The target was a YqcC-like domain-containing protein from Gammaproteobacteria.

Target sequence: MSHNLHIALAEILMDVEKELRELRLWECDALPEAALLSQQPFAIDTMSFPQWLQFIFLPRMYTLVEQQLPLPGNCGIAPMAEQYFAPLSLNTSPLIDHLQQIDRLLTRS

Starting minibinder sequence: MSKRERIIAKLDPLIAELEGTGSKEPSAIKALRNMKEFRALKVRSPEDREKAIMIEVKIRINMGKLFQKEPNKELEEAYDRFFAAT

Predicted complex (target, then binder):
Amino acid sequence: MSHNLHIALAEILMDVEKELRELRLWECDALPEAALLSQQPFAIDTMSFPQWLQFIFLPRMYTLVEQQLPLPGNCGIAPMAEQYFAPLSLNTSPLIDHLQQIDRLLTRS
Amino acid sequence: MSKRERIIAKLDPLIAELEGTGSKEPSAIKALRNMKEFRALKVRSPEDREKAIMIEVKIRINMGKLFQKEPNKELEEAYDRFFAAT
């Protein structure tokens, strides 16, 4: 598949991780193994949306990039972020912009 | 100092902290190897830049696995400083 697509994605994923750390949404403590096995969209039954990004989404996407595997299709990550952060008093515009870039990139792939 | 030189300056303390844990976890061993590969890589071509990006991805994968199994605040702080420089 496109090597340029995987490299571009890697850089955006790193930007997402950077924003999560800057917003202090990145956690040092591990989640229970059972939480990682959720069958619900965005694991909404077992973790918060920022935890899903940290513990499910980013590790999965990094692995796909590292192994040069096919990328998934668009799953509406930016709309979910907008919904989660709307009631909060955080400057999430850079994070949401990065997630929009990911959604667009995964649509075009 | 270039961006890459600033990143490497944060990488040396991270390597020392990881070595100091004495961890035998496969992810710790792999992360340490990846960090040393990143430090040794001379980025002279577009292909070298892509290789550096992929080594950073491997570091993130293995450090994430390590923190899931062996939480360590001091190591996480050293990692955060390295990551912020990237």

Every structure and every effect on binding described here was predicted by computation, not measured.

The first variant carried Val57→Gly + Arg60→Pro + Phe83→Leu. In the starting design, which served as the initial reference, binder Val57 and Arg60 lay against target Met14 and Tyr62, Arg60 formed a salt bridge with target Glu17, and Phe83 covered target Glu17, Lys18 and Arg21. The result was a large predicted loss. The binder could not be placed on the target with confidence. Glycine and proline probably destabilized helix 3, although no single swap could be blamed.

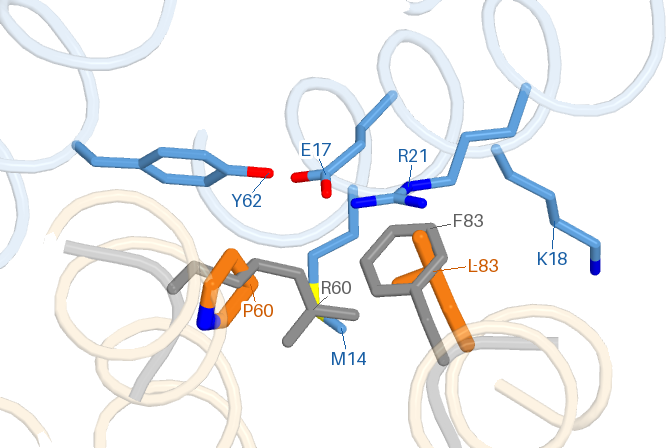
Phe83→Leu and Arg60→Pro near target Met14, Glu17, Lys18, Arg21 and Tyr62, with old side chains gray, new ones orange and target residues blue. In every panel, a dashed line is a polar contact in that particular model; the description keeps to bonds found in a majority of the models.

In Ile53→Phe + Met54→Ile + Tyr79→Phe, the original Ile53 touched target Glu11, Met54 touched target Ile7, Val65 and Glu66, and Tyr79 rested on target Arg21. Together the swaps were predicted to be very harmful. Phe53 spread over target Ala10, Glu11 and Met14, but Ile54 had no stable partner, Phe79 only grazed the target, and binder Arg49 lost its salt bridge to target Glu11. The bulkier ring at position 53 may have disturbed how the helix sat.

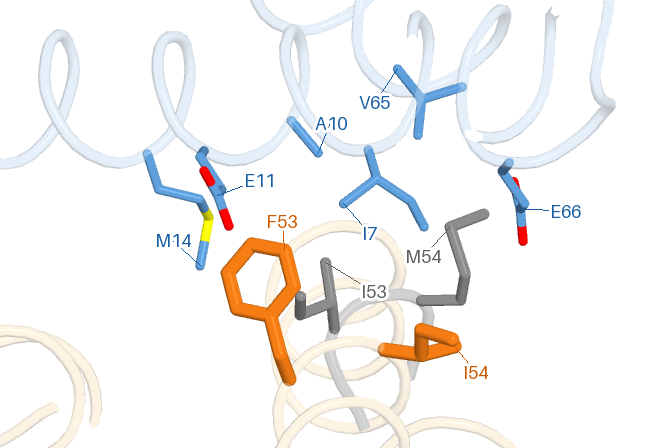
Ile53→Phe and Met54→Ile with target Ile7, Ala10, Glu11, Met14, Val65 and Glu66.

Ile61→Glu replaced a helix 3 side chain that packed against target Tyr62 and Glu66. It gave a predicted loss. Glu61 formed a hydrogen bond to target Thr63 but sat close to the like charge of Glu66, and binder Val57 lost contact with target Met14. Repulsion and reduced nonpolar packing probably outweighed the new bond.

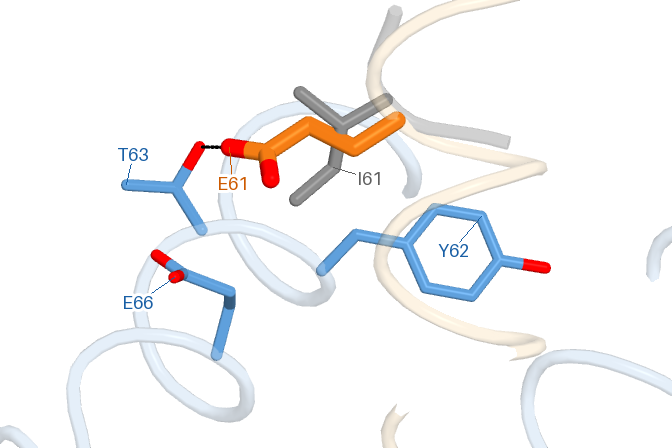
Ile61→Glu beside target Tyr62, Thr63 and Glu66.

Glu50→Arg reversed the charge of a helix 3 residue that hydrogen-bonded to target His3 and leaned on target Ile7. Predicted binding was essentially unchanged. Arg50 kept the Ile7 contact without the hydrogen bond, suggesting that neither that bond nor the negative charge was essential.

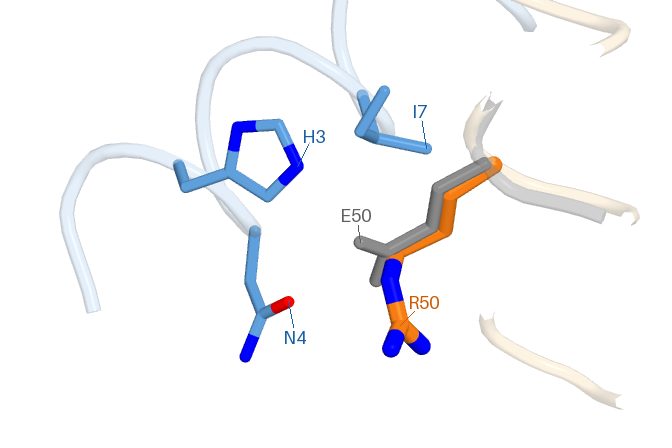
Glu50→Arg beside target His3, Asn4 and Ile7.

The next variant was Arg49→Lys + Gln68→Ile + Phe83→Lys. Binder Arg49 had paired with target Glu11, Gln68 had brushed target Ala30 and Phe55, and Phe83 had lain across target Glu17, Lys18 and Arg21. A large predicted loss followed. The binder adopted a different pose, with Ile68 on target Glu17 and Arg21, Lys83 paired with Glu11, and Lys49 lacking a lasting contact. Rearranging nonpolar and charged groups may have undermined the original fit, but the individual effects could not be separated.

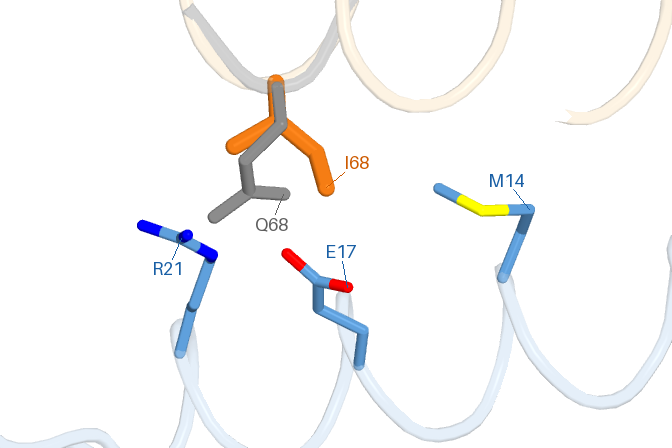
Gln68→Ile near target Met14, Glu17 and Arg21, with the old binder laid onto the new pose.

Ile61→Val shortened the side chain facing target Tyr62 and Glu66, and was predicted to be harmless. Val61 retained both partners. Binder Val57 traded target Met14 for Glu66, while binder Phe83 picked up Met14. Set beside the glutamate result, this suggested that nonpolar character mattered more at position 61 than exact size.

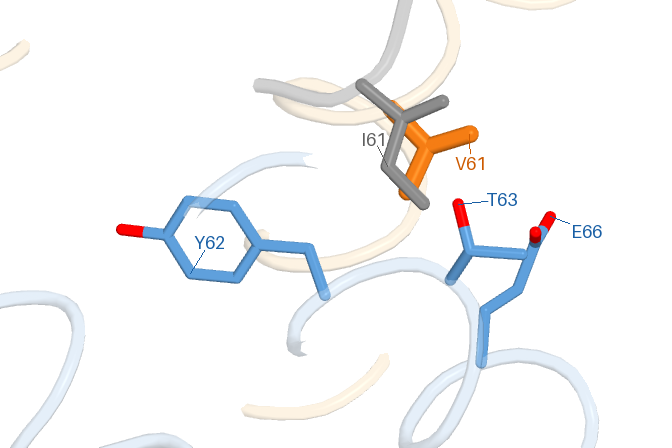
Ile61→Val beside target Tyr62, Thr63 and Glu66.

On helix 4, Glu76→Asp altered a residue that rested against target Cys28. The swap produced a predicted gain, and this variant became the reference. Asp76 formed a salt bridge with target Arg21, and binder Asp80 added packing against the same arginine. The shorter side chain apparently held its carboxylate in a better position to meet that positive charge.

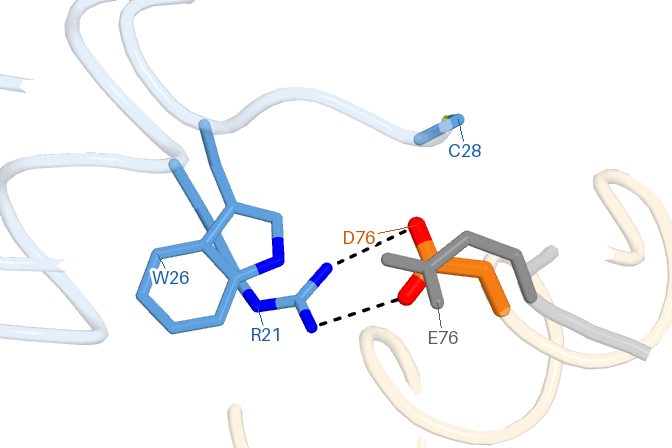
Glu76→Asp with target Arg21, Trp26 and Cys28.

Arg60→Asn removed the binder arginine that touched target Met14 and Tyr62 and paired with target Glu17. The predicted effect was neutral. Asn60 packed against Tyr62 and hydrogen-bonded to it, giving up the other partners. Either the new bond compensated or the salt bridge had been worth little.

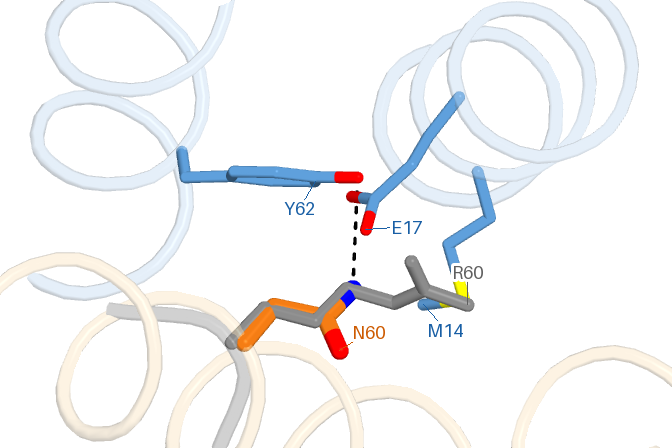
Arg60→Asn near target Met14, Glu17 and Tyr62.

Arg60→Ala cut the same arginine, with its contacts to target Met14, Glu17 and Tyr62, back to a methyl group. This was predicted to be helpful and was carried forward alongside Asp76. Ala60 touched only Tyr62, and binder Ile53 lost a contact with target Ile7, so the contacts alone did not explain the gain. Alanine favors a helix much more than asparagine does and lacks arginine's flexible bulk, which may have suited the site.

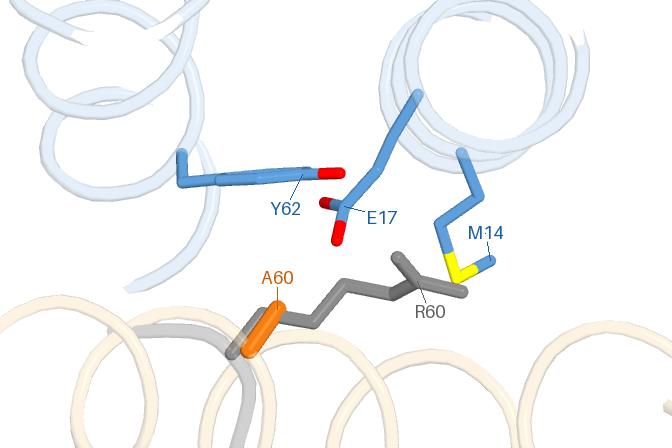
Arg60→Ala near target Met14, Glu17 and Tyr62.

Glu56→Leu + Phe67→Met + Asp80→Ser spanned helices 3 and 4. Binder Glu56 had lain on target Met14, Phe67 had no consistent partner, and Asp80 had formed a salt bridge with target Arg21. The combination brought a predicted gain, and all three swaps entered the reference. Leu56 stayed on Met14, Met67 lightly touched target Ala30, and Ser80 hydrogen-bonded to Arg21. Leucine is a plausible better match than glutamate for a nonpolar methionine, but its contribution was not isolated.

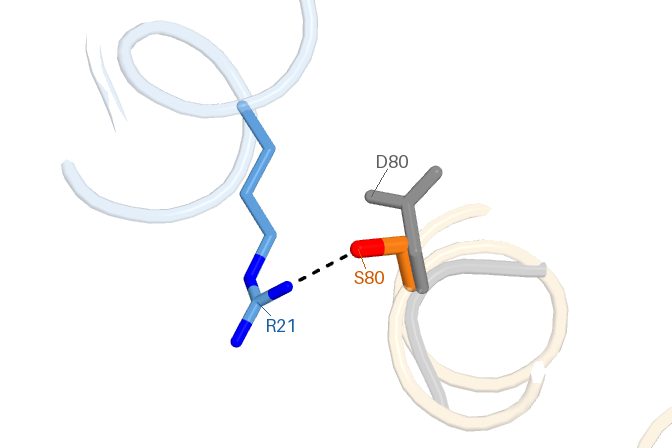
Asp80→Ser beside target Arg21.

Glu50→Asp shortened the acid that contacted target His3 and Ile7. It made little predicted difference, and Glu50 was retained. Asp50 preserved both the hydrogen bond and the packing. As with arginine, the position appeared tolerant of a side chain that still reached Ile7.

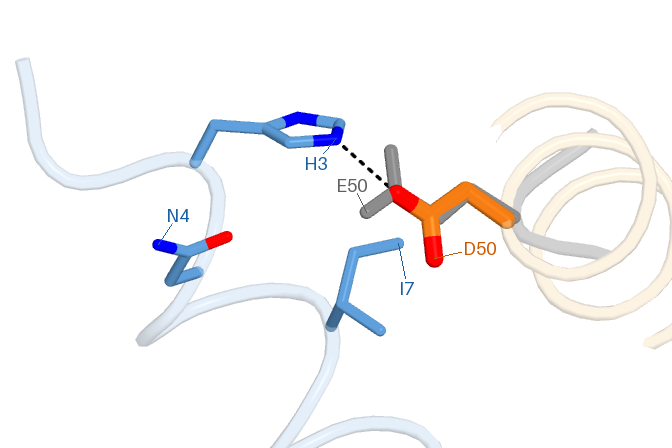
Glu50→Asp beside target His3, Asn4 and Ile7.

Tyr79→Glu put an acid in place of the helix 4 ring that lay against target Arg21. The predicted loss was large. Glu79 formed a salt bridge with Arg21 but also came close to target Glu17; the pose shifted, and binder Phe83 left target Lys18. The new charge pair probably could not make up for the missing aromatic surface and the repulsion from Glu17.

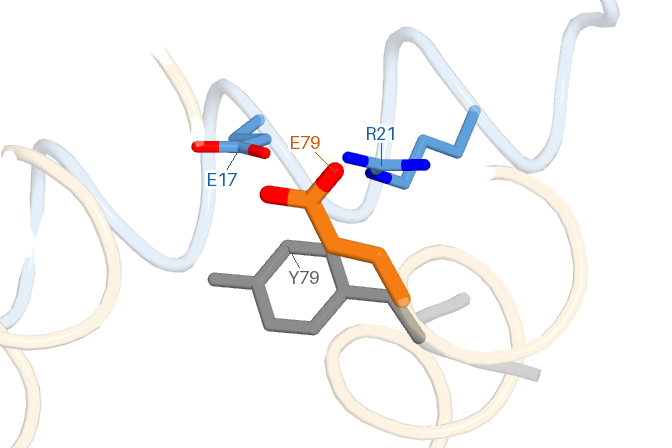
Tyr79→Glu with target Glu17 and Arg21.

In Gln68→Leu + Asn72→Ile + Tyr79→Asp, the outgoing Gln68 packed against target Ala30 and Phe55, the loop residue Asn72 had no stable contact, and Tyr79 sat on target Arg21. This variant was predicted to be strongly harmful. In a shifted pose, Leu68 only skimmed Phe55, Ile72 met target Pro59, and Asp79 paired with the target's Arg60. Despite new contacts elsewhere, binder Asp76 lost its bridge to Arg21, and binder Phe83 left target Met14 and Glu17. The result fitted a poor tolerance for acids at position 79, though the other swaps may have contributed.

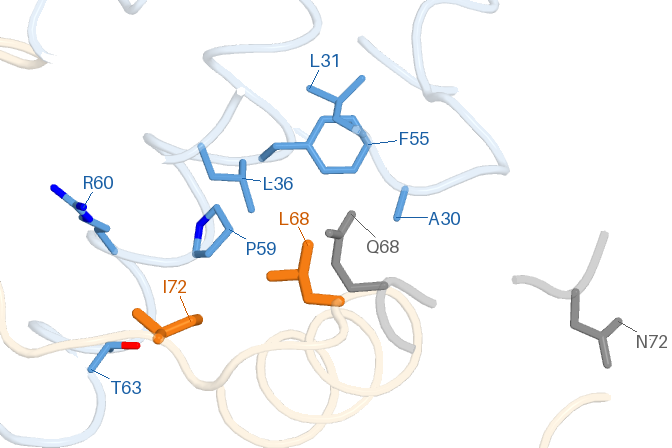
Gln68→Leu and Asn72→Ile among target Ala30, Leu31, Leu36, Phe55, Pro59, Arg60 and Thr63.

Met54→Ile, now made alone, changed the helix 3 residue that reached target Ile7, Val65 and Glu66. It was predicted to be harmless, with no gain over the reference. Ile54 kept only Ile7, so the longer reach of methionine seemed dispensable. This swap was therefore unlikely to be the sole cause of the earlier loss with Phe53 and Phe79, although the reference had since changed.

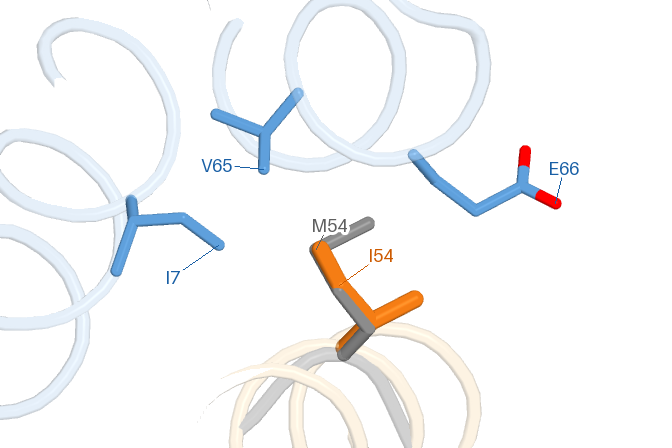
Met54→Ile with target Ile7, Val65 and Glu66.

Asn72→His changed a binder loop residue with no persistent contact on the target. Predicted binding stayed level with the reference. His72 made only glancing contact with target Cys28, probably too little to matter.

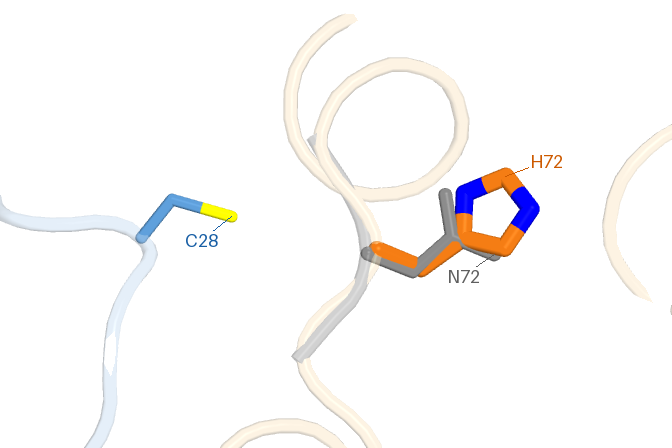
Asn72→His near target Cys28.

Lys73→Arg exchanged one basic residue for another where helix 4 rested on target Cys28. Neither a gain nor a loss was predicted. Arg73 scarcely reached Cys28, which suggested that close packing from this position contributed little.

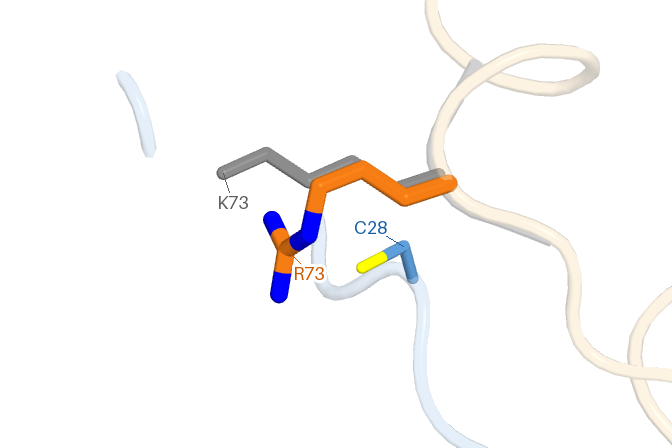
Lys73→Arg near target Cys28.

Pro71→Phe + Ser80→Arg + Thr86→Ser altered two loop positions and one on helix 4. Binder Pro71 had brushed target Cys28, Asp29 and Ala30, Ser80 had hydrogen-bonded to target Arg21, and Thr86 had just reached target Lys18. The outcome was a large predicted loss, and no reliable pose emerged. Arg80 may have repelled Arg21, and removing proline may have loosened the loop, but neither explanation was tested separately.

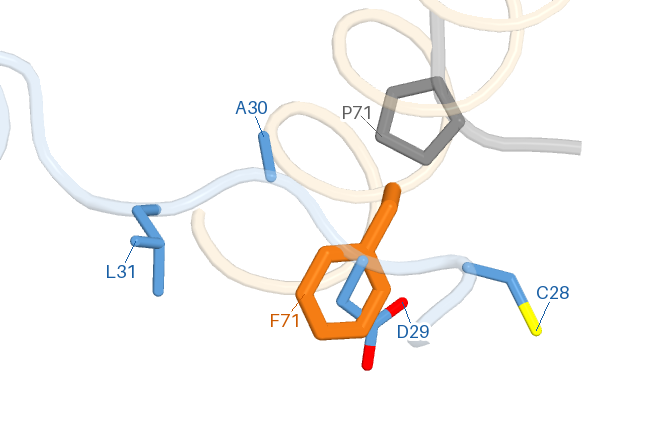
Pro71→Phe near target Cys28, Asp29, Ala30 and Leu31, with the variant laid onto the earlier design's pose.

The best design overall carried Glu56→Leu + Arg60→Ala + Phe67→Met + Glu76→Asp + Asp80→Ser. It showed a large predicted gain over the starting design, and its interface was modelled with confidence.

Final minibinder sequence: MSKRERIIAKLDPLIAELEGTGSKEPSAIKALRNMKEFRALKVRSPEDREKAIMILVKIAINMGKLMQKEPNKELDEAYSRFFAAT

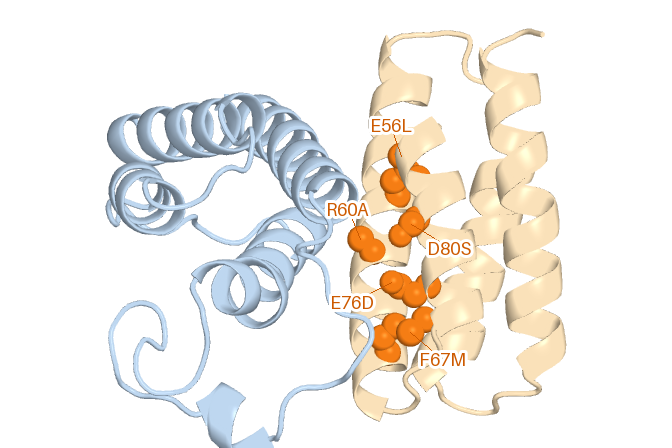
The whole final complex, with the target pale blue, the binder pale orange and the side chains that differ from the start as orange spheres.

Taken together, the predictions favored an interface carried by binder helices 3 and 4. On helix 3 they favored a nonpolar center, with Leu56 on target Met14, Val57 and a small Ala60 on target Tyr62, and isoleucine or valine at position 61 against target Tyr62 and Glu66. Binder Arg49 and Ile53 remained on target Glu11, though neither was varied alone. On helix 4 the favored arrangement surrounded target Arg21 with a short acid at position 76, a tyrosine ring at 79 and a small hydrogen-bonding side chain at 80, while binder Phe83 covered target Met14, Glu17 and Lys18.

Binder positions 50, 54, 72 and 73 tolerated the single swaps tried. The predictions disfavored acids at binder positions 61 and 79, near target Glu66 and Glu17 respectively, even when they formed a new hydrogen bond or salt bridge. On the weaker evidence of combined swaps, they also argued against glycine or proline within helix 3, a bulky ring at position 53, and positive charge at position 80 or 83.